Mutations in an antibody Fv modelled against an Enterobacteriaceae integrase

Target integrase, possibly a single domain: MNAFPTRHEIASIINRLKTGAVDRTYAAQWAFSIIDADDIRVTDQVAWKVIQSLGAVDLPSSDRDYLYGIDDLNDWLRLLES

Starting Fv: VH: QVQLQESGPGLVKPSETLSLTCTVSGFSISIYFLHWVRQAPGKGLEWLGVILIDGDTHYNTPFTSRLTISVDTSKNQFSLKLSSVTAADTAVYYCARADSRFLQHWGQGTLVTVSS VL: EIVLTQSPDFQSVTPKEKVTITCRASQSVSNKVHWYQQKPDQSPKLLIKHASELHSGIPSRFSGSGSGTDFTLTINSLEAEDAATYYCQQVKSPPLTFGQGTKLEIK

Predicted complex (target, then binder):
Amino acid sequence: MNAFPTRHEIASIINRLKTGAVDRTYAAQWAFSIIDADDIRVTDQVAWKVIQSLGAVDLPSSDRDYLYGIDDLNDWLRLLES
Amino acid sequence: QVQLQESGPGLVKPSETLSLTCTVSGFSISIYFLHWVRQAPGKGLEWLGVILIDGDTHYNTPFTSRLTISVDTSKNQFSLKLSSVTAADTAVYYCARADSRFLQHWGQGTLVTVSS
Amino acid sequence: EIVLTQSPDFQSVTPKEKVTITCRASQSVSNKVHWYQQKPDQSPKLLIKHASELHSGIPSRFSGSGSGTDFTLTINSLEAEDAATYYCQQVKSPPLTFGQGTKLEIK
């Protein structure tokens, strides 16, 4: 079983979030299944950075908006291309 | 072997700025959320704020005008500045690393006393 | 702001007994509550995440339950080393507030 996702798999979640095919709760829970794995081996530090941020994608900002917006999602996609 | 260590002056005069640095080892600060928490003597834990991986910050409501959290990735350090301090800001200050939302790695804490 | 209220503030307890600590949120936080233990002169230590998931390395005598607004930390056979102050924290929405703490002392 591949415990750590490929950059393509991560980008797929982000693109589905952008189009509304999945909501923020789904994306955050997906990321947490990776973050909470006790035996996870991080083999890609850039991917790990993006997964950590996805784990918080459902957190609101102070009142109404989310901590992360569309510009952040696009920045994460650009990081995955490097 | 993840370690966090707070450093800075233990004594700060009222109305001045409290400035602390958290030096980390065993991980890169650029890929984790970084928090500050404080604890007044004999009191409970008070969450101060977080700096996110992209540099955005979120502060607890009483501190929004006085608190700045920043990172220096080249030194693997992040810092806290709290302006216009009073005796009420006397506390042990902790830095902590979160895996997203839970605080599993904490510094030892450093006491800062606000006194003339 | 979501206020967390713990009960009791203080409890003197006997070894090997069961101890229950509660945390009530002023509004629903689903399962996004964590529990920490703090021994005197030490940093807090994560015990329970997501209301009920035992953190790695934490003894099985600790357990957590609850969802929504009411949460419980249980110690099923208190040991002397469990004398500490316990804090809940909500992580549903910033500010990520803590409860006021519950101090356990051994009789």

The site comprised helical residues, including Phe32, Asp36, Trp48, Lys49 and Gln52, and loop residues from Asp58 to Tyr68. Target residues carry no prefix, whereas H: and L: mark the antibody's heavy and light chains, each numbered sequentially. All structures and binding effects were computed, and none was measured. Each mutant was made from and compared with the template, the best design so far.

H:I31N replaced a CDR-H1 isoleucine that rested against Trp48 and Lys49. Scoring suggested poorer binding, and the template was kept. The mutant could not be placed reliably, but asparagine may have covered these side chains less well.

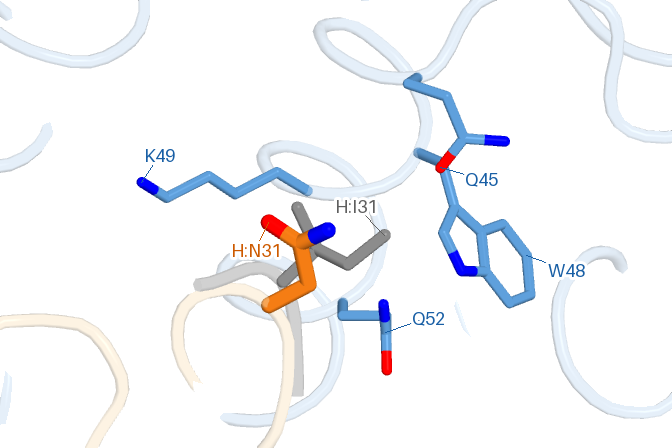
H:I31N is shown near Gln45, Trp48, Lys49 and Gln52, with the old side chain gray, the new one orange and target residues blue. These views use one predicted model apiece and draw its polar contacts as dashes; the discussion ignores those that don't recur across predictions.

H:D54M/H:A98R/L:K49R changed an aspartate near Asp72, an alanine grazing Gln52 and a framework lysine salt-bridged to Asp36. With these mutations, predicted binding appeared greatly diminished, and none was retained. No dependable pose emerged. Crowding by arginine at the small alanine's position was one possible cause.

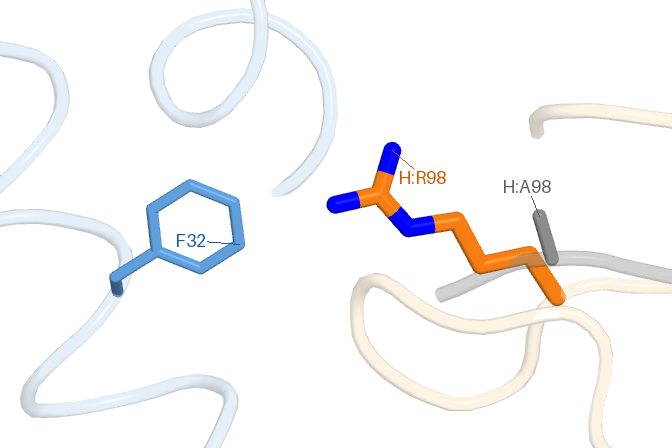
H:A98R is overlaid on the template's pose beside target Phe32.

L:P94L replaced a CDR-L3 proline in marginal contact with Pro60 and Ser62. By the model's reckoning, this mutant was a far stronger binder, and it became the template. The leucine packed against Leu59, while H:Ser100 and H:Arg101 traded contact with Phe32 for Gly55 and Ala56, respectively. Leucine probably suited the loop's hydrophobic surface, and it also supplied a backbone NH that proline lacks.

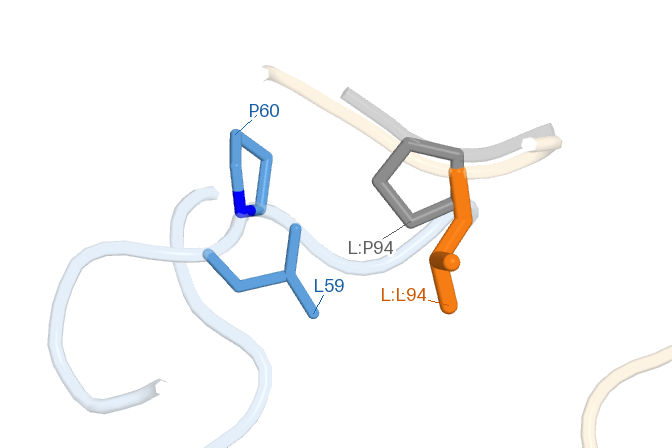
L:P94L is shown with target Leu59 and Pro60.

H:S30T added a methyl group to a CDR-H1 residue that only brushed Lys49. It left the predicted hold on the target about as it was and was not adopted. Threonine made the same glancing contact, consistent with a peripheral position.

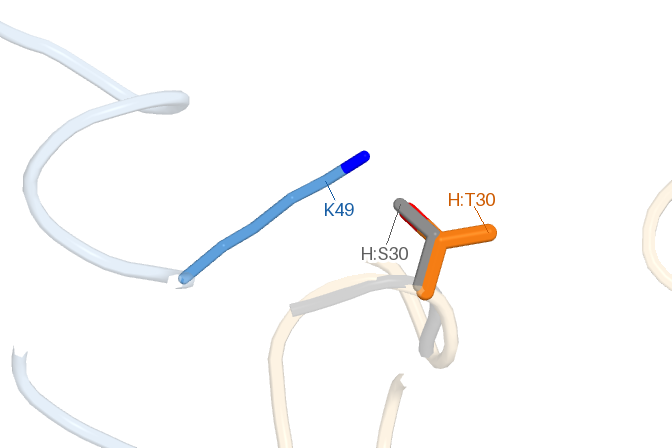
H:S30T is shown beside target Lys49.

H:F33G/H:R101K/L:V91W altered a phenylalanine lying on Ser53 and Ala56, an arginine that paired with Asp58 and touched Ala56 and Leu59, and a valine at the edge of Leu59. Scoring suggested much poorer binding, and the template stood. The pose was uncertain. Loss of the ring, loss of arginine's broad charged group and the bulk of tryptophan could each have contributed.

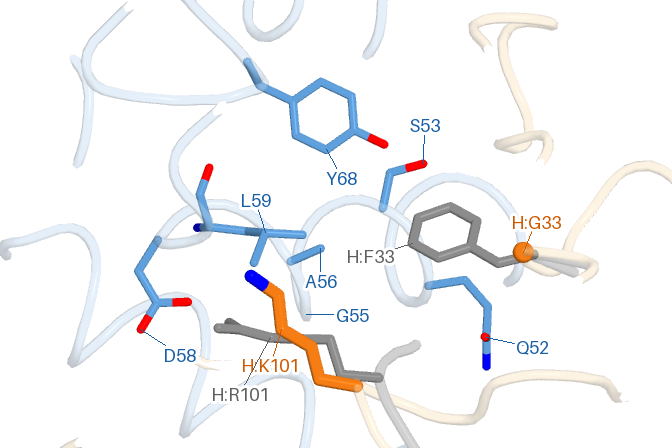
H:R101K and H:F33G are overlaid on the template's pose near target Ser53, Ala56, Asp58 and Leu59.

H:D54H exchanged the CDR-H2 aspartate that sat close to the like-charged Asp72. In its presence, modelled binding appeared sharply diminished, so aspartate stayed. The histidine packed against Tyr68, H:Ser100 regained Phe32, and H:Arg101 lost Ala56. These contacts did not explain so large a decline, since removing a repulsion would ordinarily help.

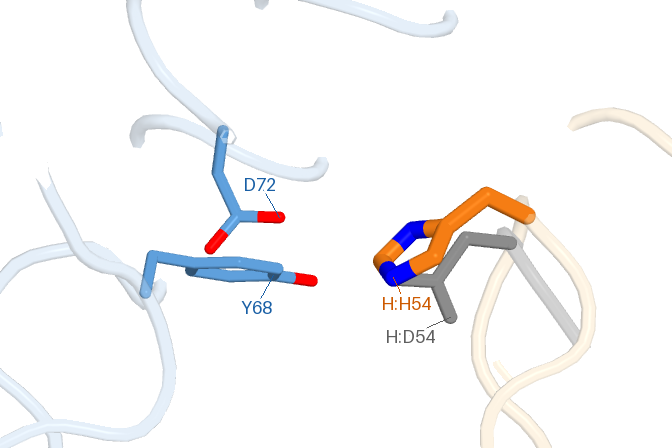
H:D54H is shown with target Tyr68 and Asp72.

H:D99P/L:K92N/L:L94F changed a CDR-H3 aspartate lying against Ile35, a lysine skimming Leu59 and Pro60, and the leucine on Leu59. The model rated this mutant a far weaker binder, and it was set aside. The new residues kept those contacts, and H:Ser100 and H:Arg101 returned to Phe32. However, H:Tyr32 lost its hydrogen bond to Trp48, and H:Ser100 lost those to the Gln52 and Gly55 backbones. Proline may have distorted CDR-H3, although its effect was not isolated.

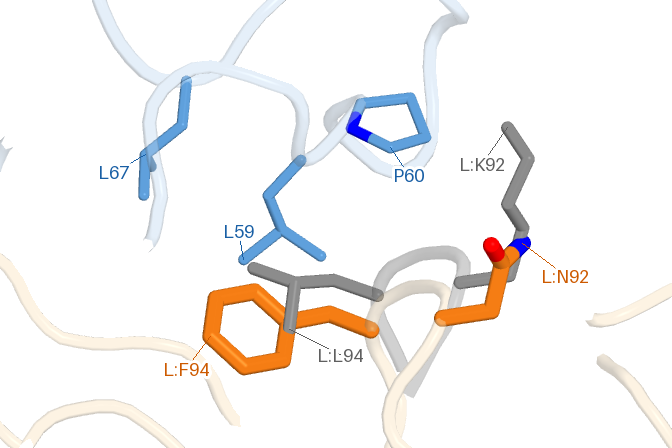
L:L94F and L:K92N are shown with target Leu59, Pro60 and Leu67.

L:K32Y replaced a CDR-L1 lysine salt-bridged to Asp58. It left the predicted hold tighter and was carried forward. The tyrosine hydrogen-bonded to Asp58 and lay against both that residue and Phe32. L:His50 gained a hydrogen bond to Asp36, while CDR-H3 gained packing on Gln52 and Phe32 and gave up contacts with Ile35 and Gly55. Tyrosine likely suited this mixed patch by offering a hydroxyl to the acid and a ring to its aromatic neighbour.

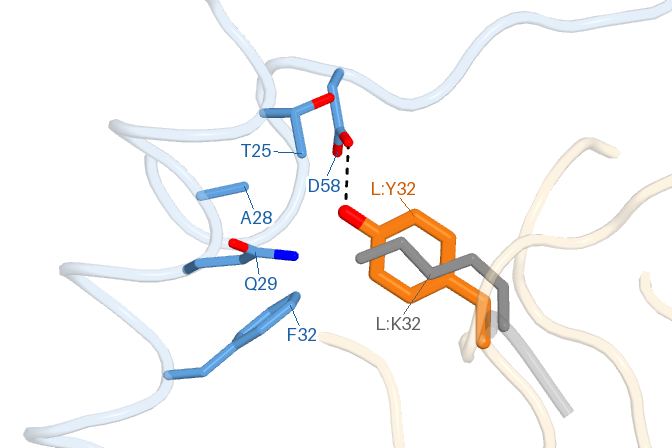
L:K32Y is shown with target Thr25, Ala28, Gln29, Phe32 and Asp58.

H:Y32F/H:D99I altered a tyrosine that hydrogen-bonded to Trp48 and packed against it and Gln52, plus an aspartate now only grazing Ile35 and Gln52. Scoring suggested far poorer binding, and both mutations were dropped. The Fv adopted a different pose, with H:Phe32 scarcely reaching Gln52 and H:Ile99 resting on target Phe32. The missing hydroxyl, the new hydrophobic side chain or both may have displaced it.

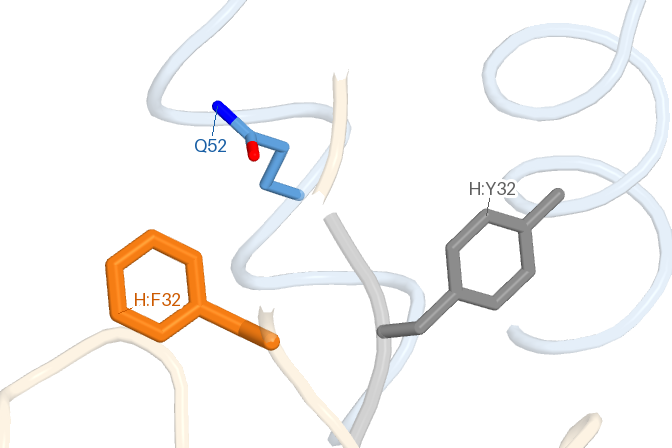
H:Y32F is shown near target Gln52, with the template laid onto the mutant's pose.

L:N31L replaced a CDR-L1 asparagine in slight contact with Gln29. With leucine present, computed binding appeared essentially unaffected, and the template was kept. The leucine found no lasting partner, suggesting that this position contributed little.

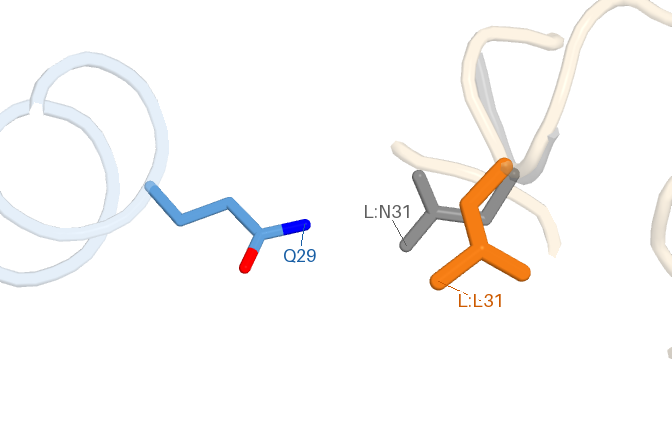
L:N31L is shown beside target Gln29.

H:R101H/L:Y32V changed two residues that each engaged Asp58 and Phe32, the arginine also reaching Ala56, Leu59 and the Gly55 backbone. By the model's reckoning, the mutant was a much weaker binder, and it was discarded. Its placement was unreliable, but the shorter side chains plausibly failed to span this patch.

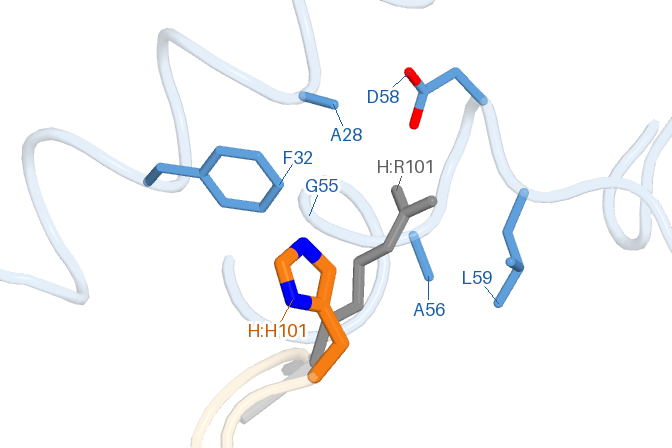
H:R101H is overlaid on the template's pose near target Phe32, Gly55, Ala56, Asp58 and Leu59.

H:I31D/L:E53T replaced the isoleucine lying on Gln45, Trp48 and Lys49 and a CDR-L2 glutamate close to Asp36. The pair tightened the predicted hold and entered the template. H:Asp31 packed against Gln45 and Lys49 and hydrogen-bonded to Gln45 and, through its backbone, Gln52. L:Thr53 made no persistent contact, and L:Lys49 lost its salt bridge to Asp36. Adding an acid near target Lys49 and removing one near Asp36 probably improved the charge match, though the two effects could not be separated.

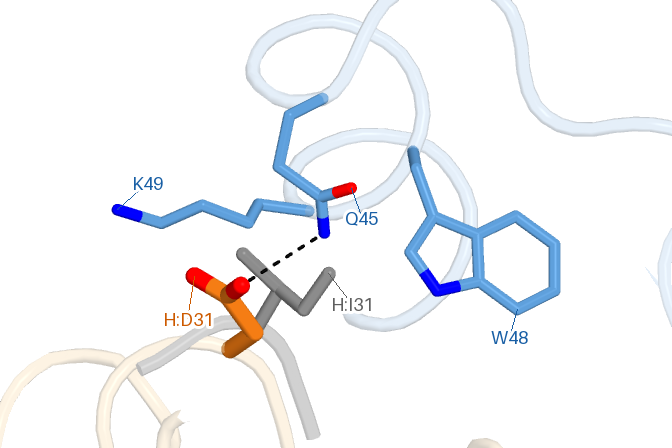
H:I31D is shown with target Gln45, Trp48 and Lys49.

H:D31N/H:H58E/H:S100A changed that aspartate by Gln45 and Lys49, a CDR-H2 histidine on Leu67 and a CDR-H3 serine hydrogen-bonded to Gln52. In their presence, predicted binding appeared diminished, and the template stood. H:Asn31 still bonded to Gln45 but not Gln52, and H:Glu58 still touched Leu67. H:Ala100 kept its backbone bond to Gln52 and met Gly55, but lacked the serine's bond to the Gln52 backbone. L:Lys49 also came away from Asp36. The lost charge at H:31 and hydroxyl at H:100 were both plausible causes.

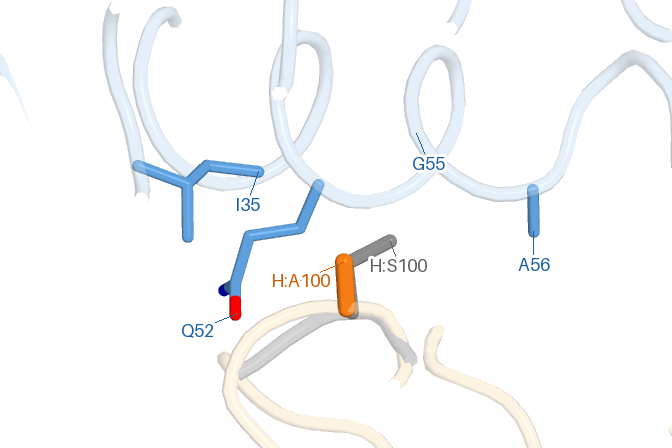
H:S100A is shown with target Ile35, Gln52, Gly55 and Ala56.

H:F102I/L:K92F/L:S93V replaced a phenylalanine against Ile35, a lysine skirting Asp58 to Pro60 and a serine on Pro60. The model judged this mutant a stronger binder, and it became the template. L:Val93 packed against Pro60, whereas H:Ile102 and L:Phe92 made only light contact. Elsewhere, H:Asp99 settled against Trp48 and L:His50 against Asp36. Valine may have matched the nonpolar proline ring better, but no mutation was tested alone.

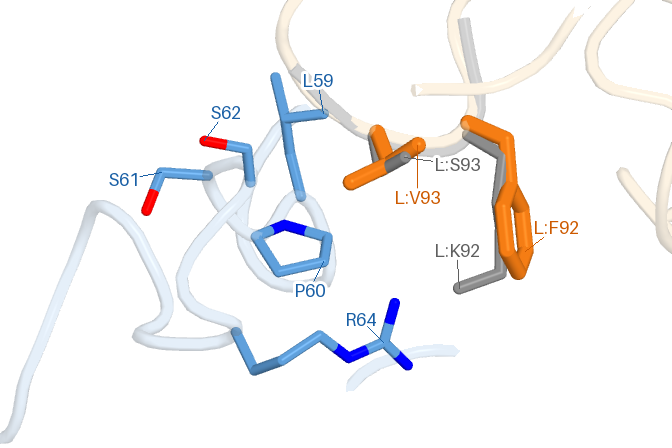
L:S93V and L:K92F are shown with target Leu59, Pro60, Ser61, Ser62 and Arg64.

L:T53N/L:L94Y changed a threonine just reaching Asp36 and the leucine that now packed against Leu59 and Leu67 and shared backbone hydrogen bonds with Pro60 and Ser62. The pair left the predicted hold far looser and was rejected. L:Asn53 had no stable contact, and L:Tyr94 retained only Leu59. H:Phe33 also lost Ser53, and L:Lys49 lost Asp36. As with the earlier phenylalanine, a ring at L:94 may have been too bulky, although both came with other mutations.

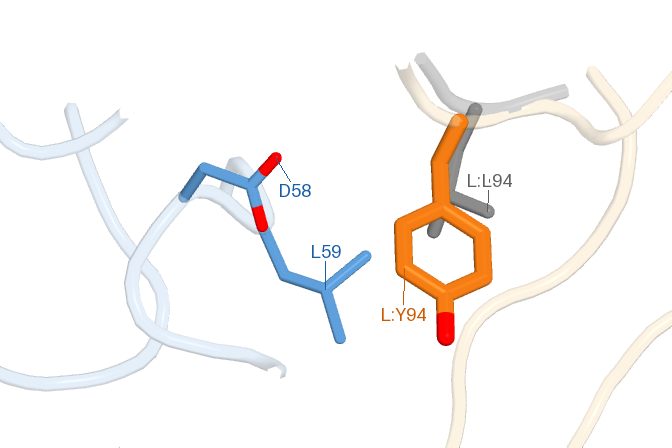
L:L94Y is shown near target Asp58 and Leu59, with the template laid onto the mutant's pose.

H:Y32R/H:D99S/H:S100Y altered the tyrosine on Trp48 and Gln52, the aspartate on Trp48 and the serine bonded to Gln52. Scoring suggested much poorer binding, and the template was retained. No trustworthy pose was obtained, but larger side chains at H:32 and H:100 could have disrupted the hydrogen bonds along this helix.

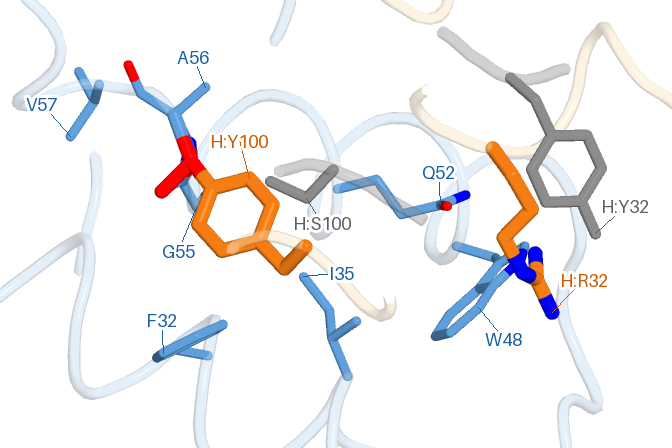
H:S100Y and H:Y32R are shown near target Phe32, Ile35, Trp48, Gln52 and Gly55.

The best design carried H:I31D/H:F102I/L:K32Y/L:E53T/L:K92F/L:S93V/L:P94L. It was predicted to bind far better than the starting Fv, and its interface was modelled with confidence.

Final Fv: VH: QVQLQESGPGLVKPSETLSLTCTVSGFSISDYFLHWVRQAPGKGLEWLGVILIDGDTHYNTPFTSRLTISVDTSKNQFSLKLSSVTAADTAVYYCARADSRILQHWGQGTLVTVSS VL: EIVLTQSPDFQSVTPKEKVTITCRASQSVSNYVHWYQQKPDQSPKLLIKHASTLHSGIPSRFSGSGSGTDFTLTINSLEAEDAATYYCQQVFVLPLTFGQGTKLEIK

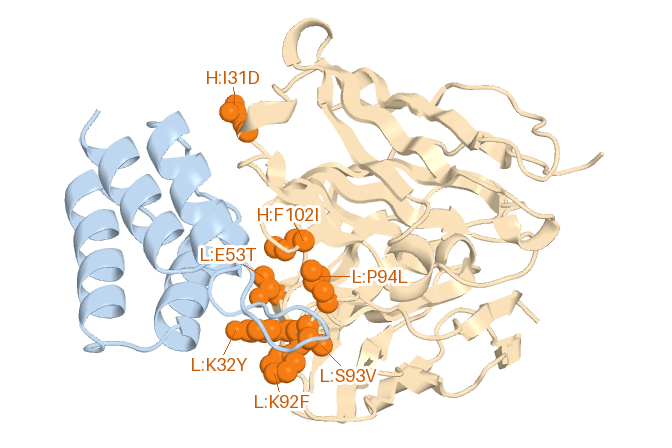
The final complex is shown with the target pale blue, the Fv pale orange and side chains differing from the start as orange spheres.

Overall, the predictions favored aliphatic side chains against the target loop. The clearest case was leucine at L:94, covering Leu59 and Leu67 while its backbone bonded to Pro60 and Ser62. At Phe32 and Asp58 they favored residues combining packing with polar bonding, namely tyrosine at L:32 and, on evidence from combined mutations, arginine at H:101. Combined mutants likewise supported H:Asp31, salt-bridged to Lys49 in the final model, the hydroxyls of H:Tyr32 and H:Ser100 at Trp48 and Gln52, the H:Phe33 ring over Ser53 and Ala56, L:Val93 on Pro60 and neutral L:Thr53 near Asp36. The predictions disfavored asparagine at H:31 and histidine in place of H:Asp54, as well as combinations that put a ring at L:94, shortened H:Arg101 or replaced H:Tyr32 or H:Asp99.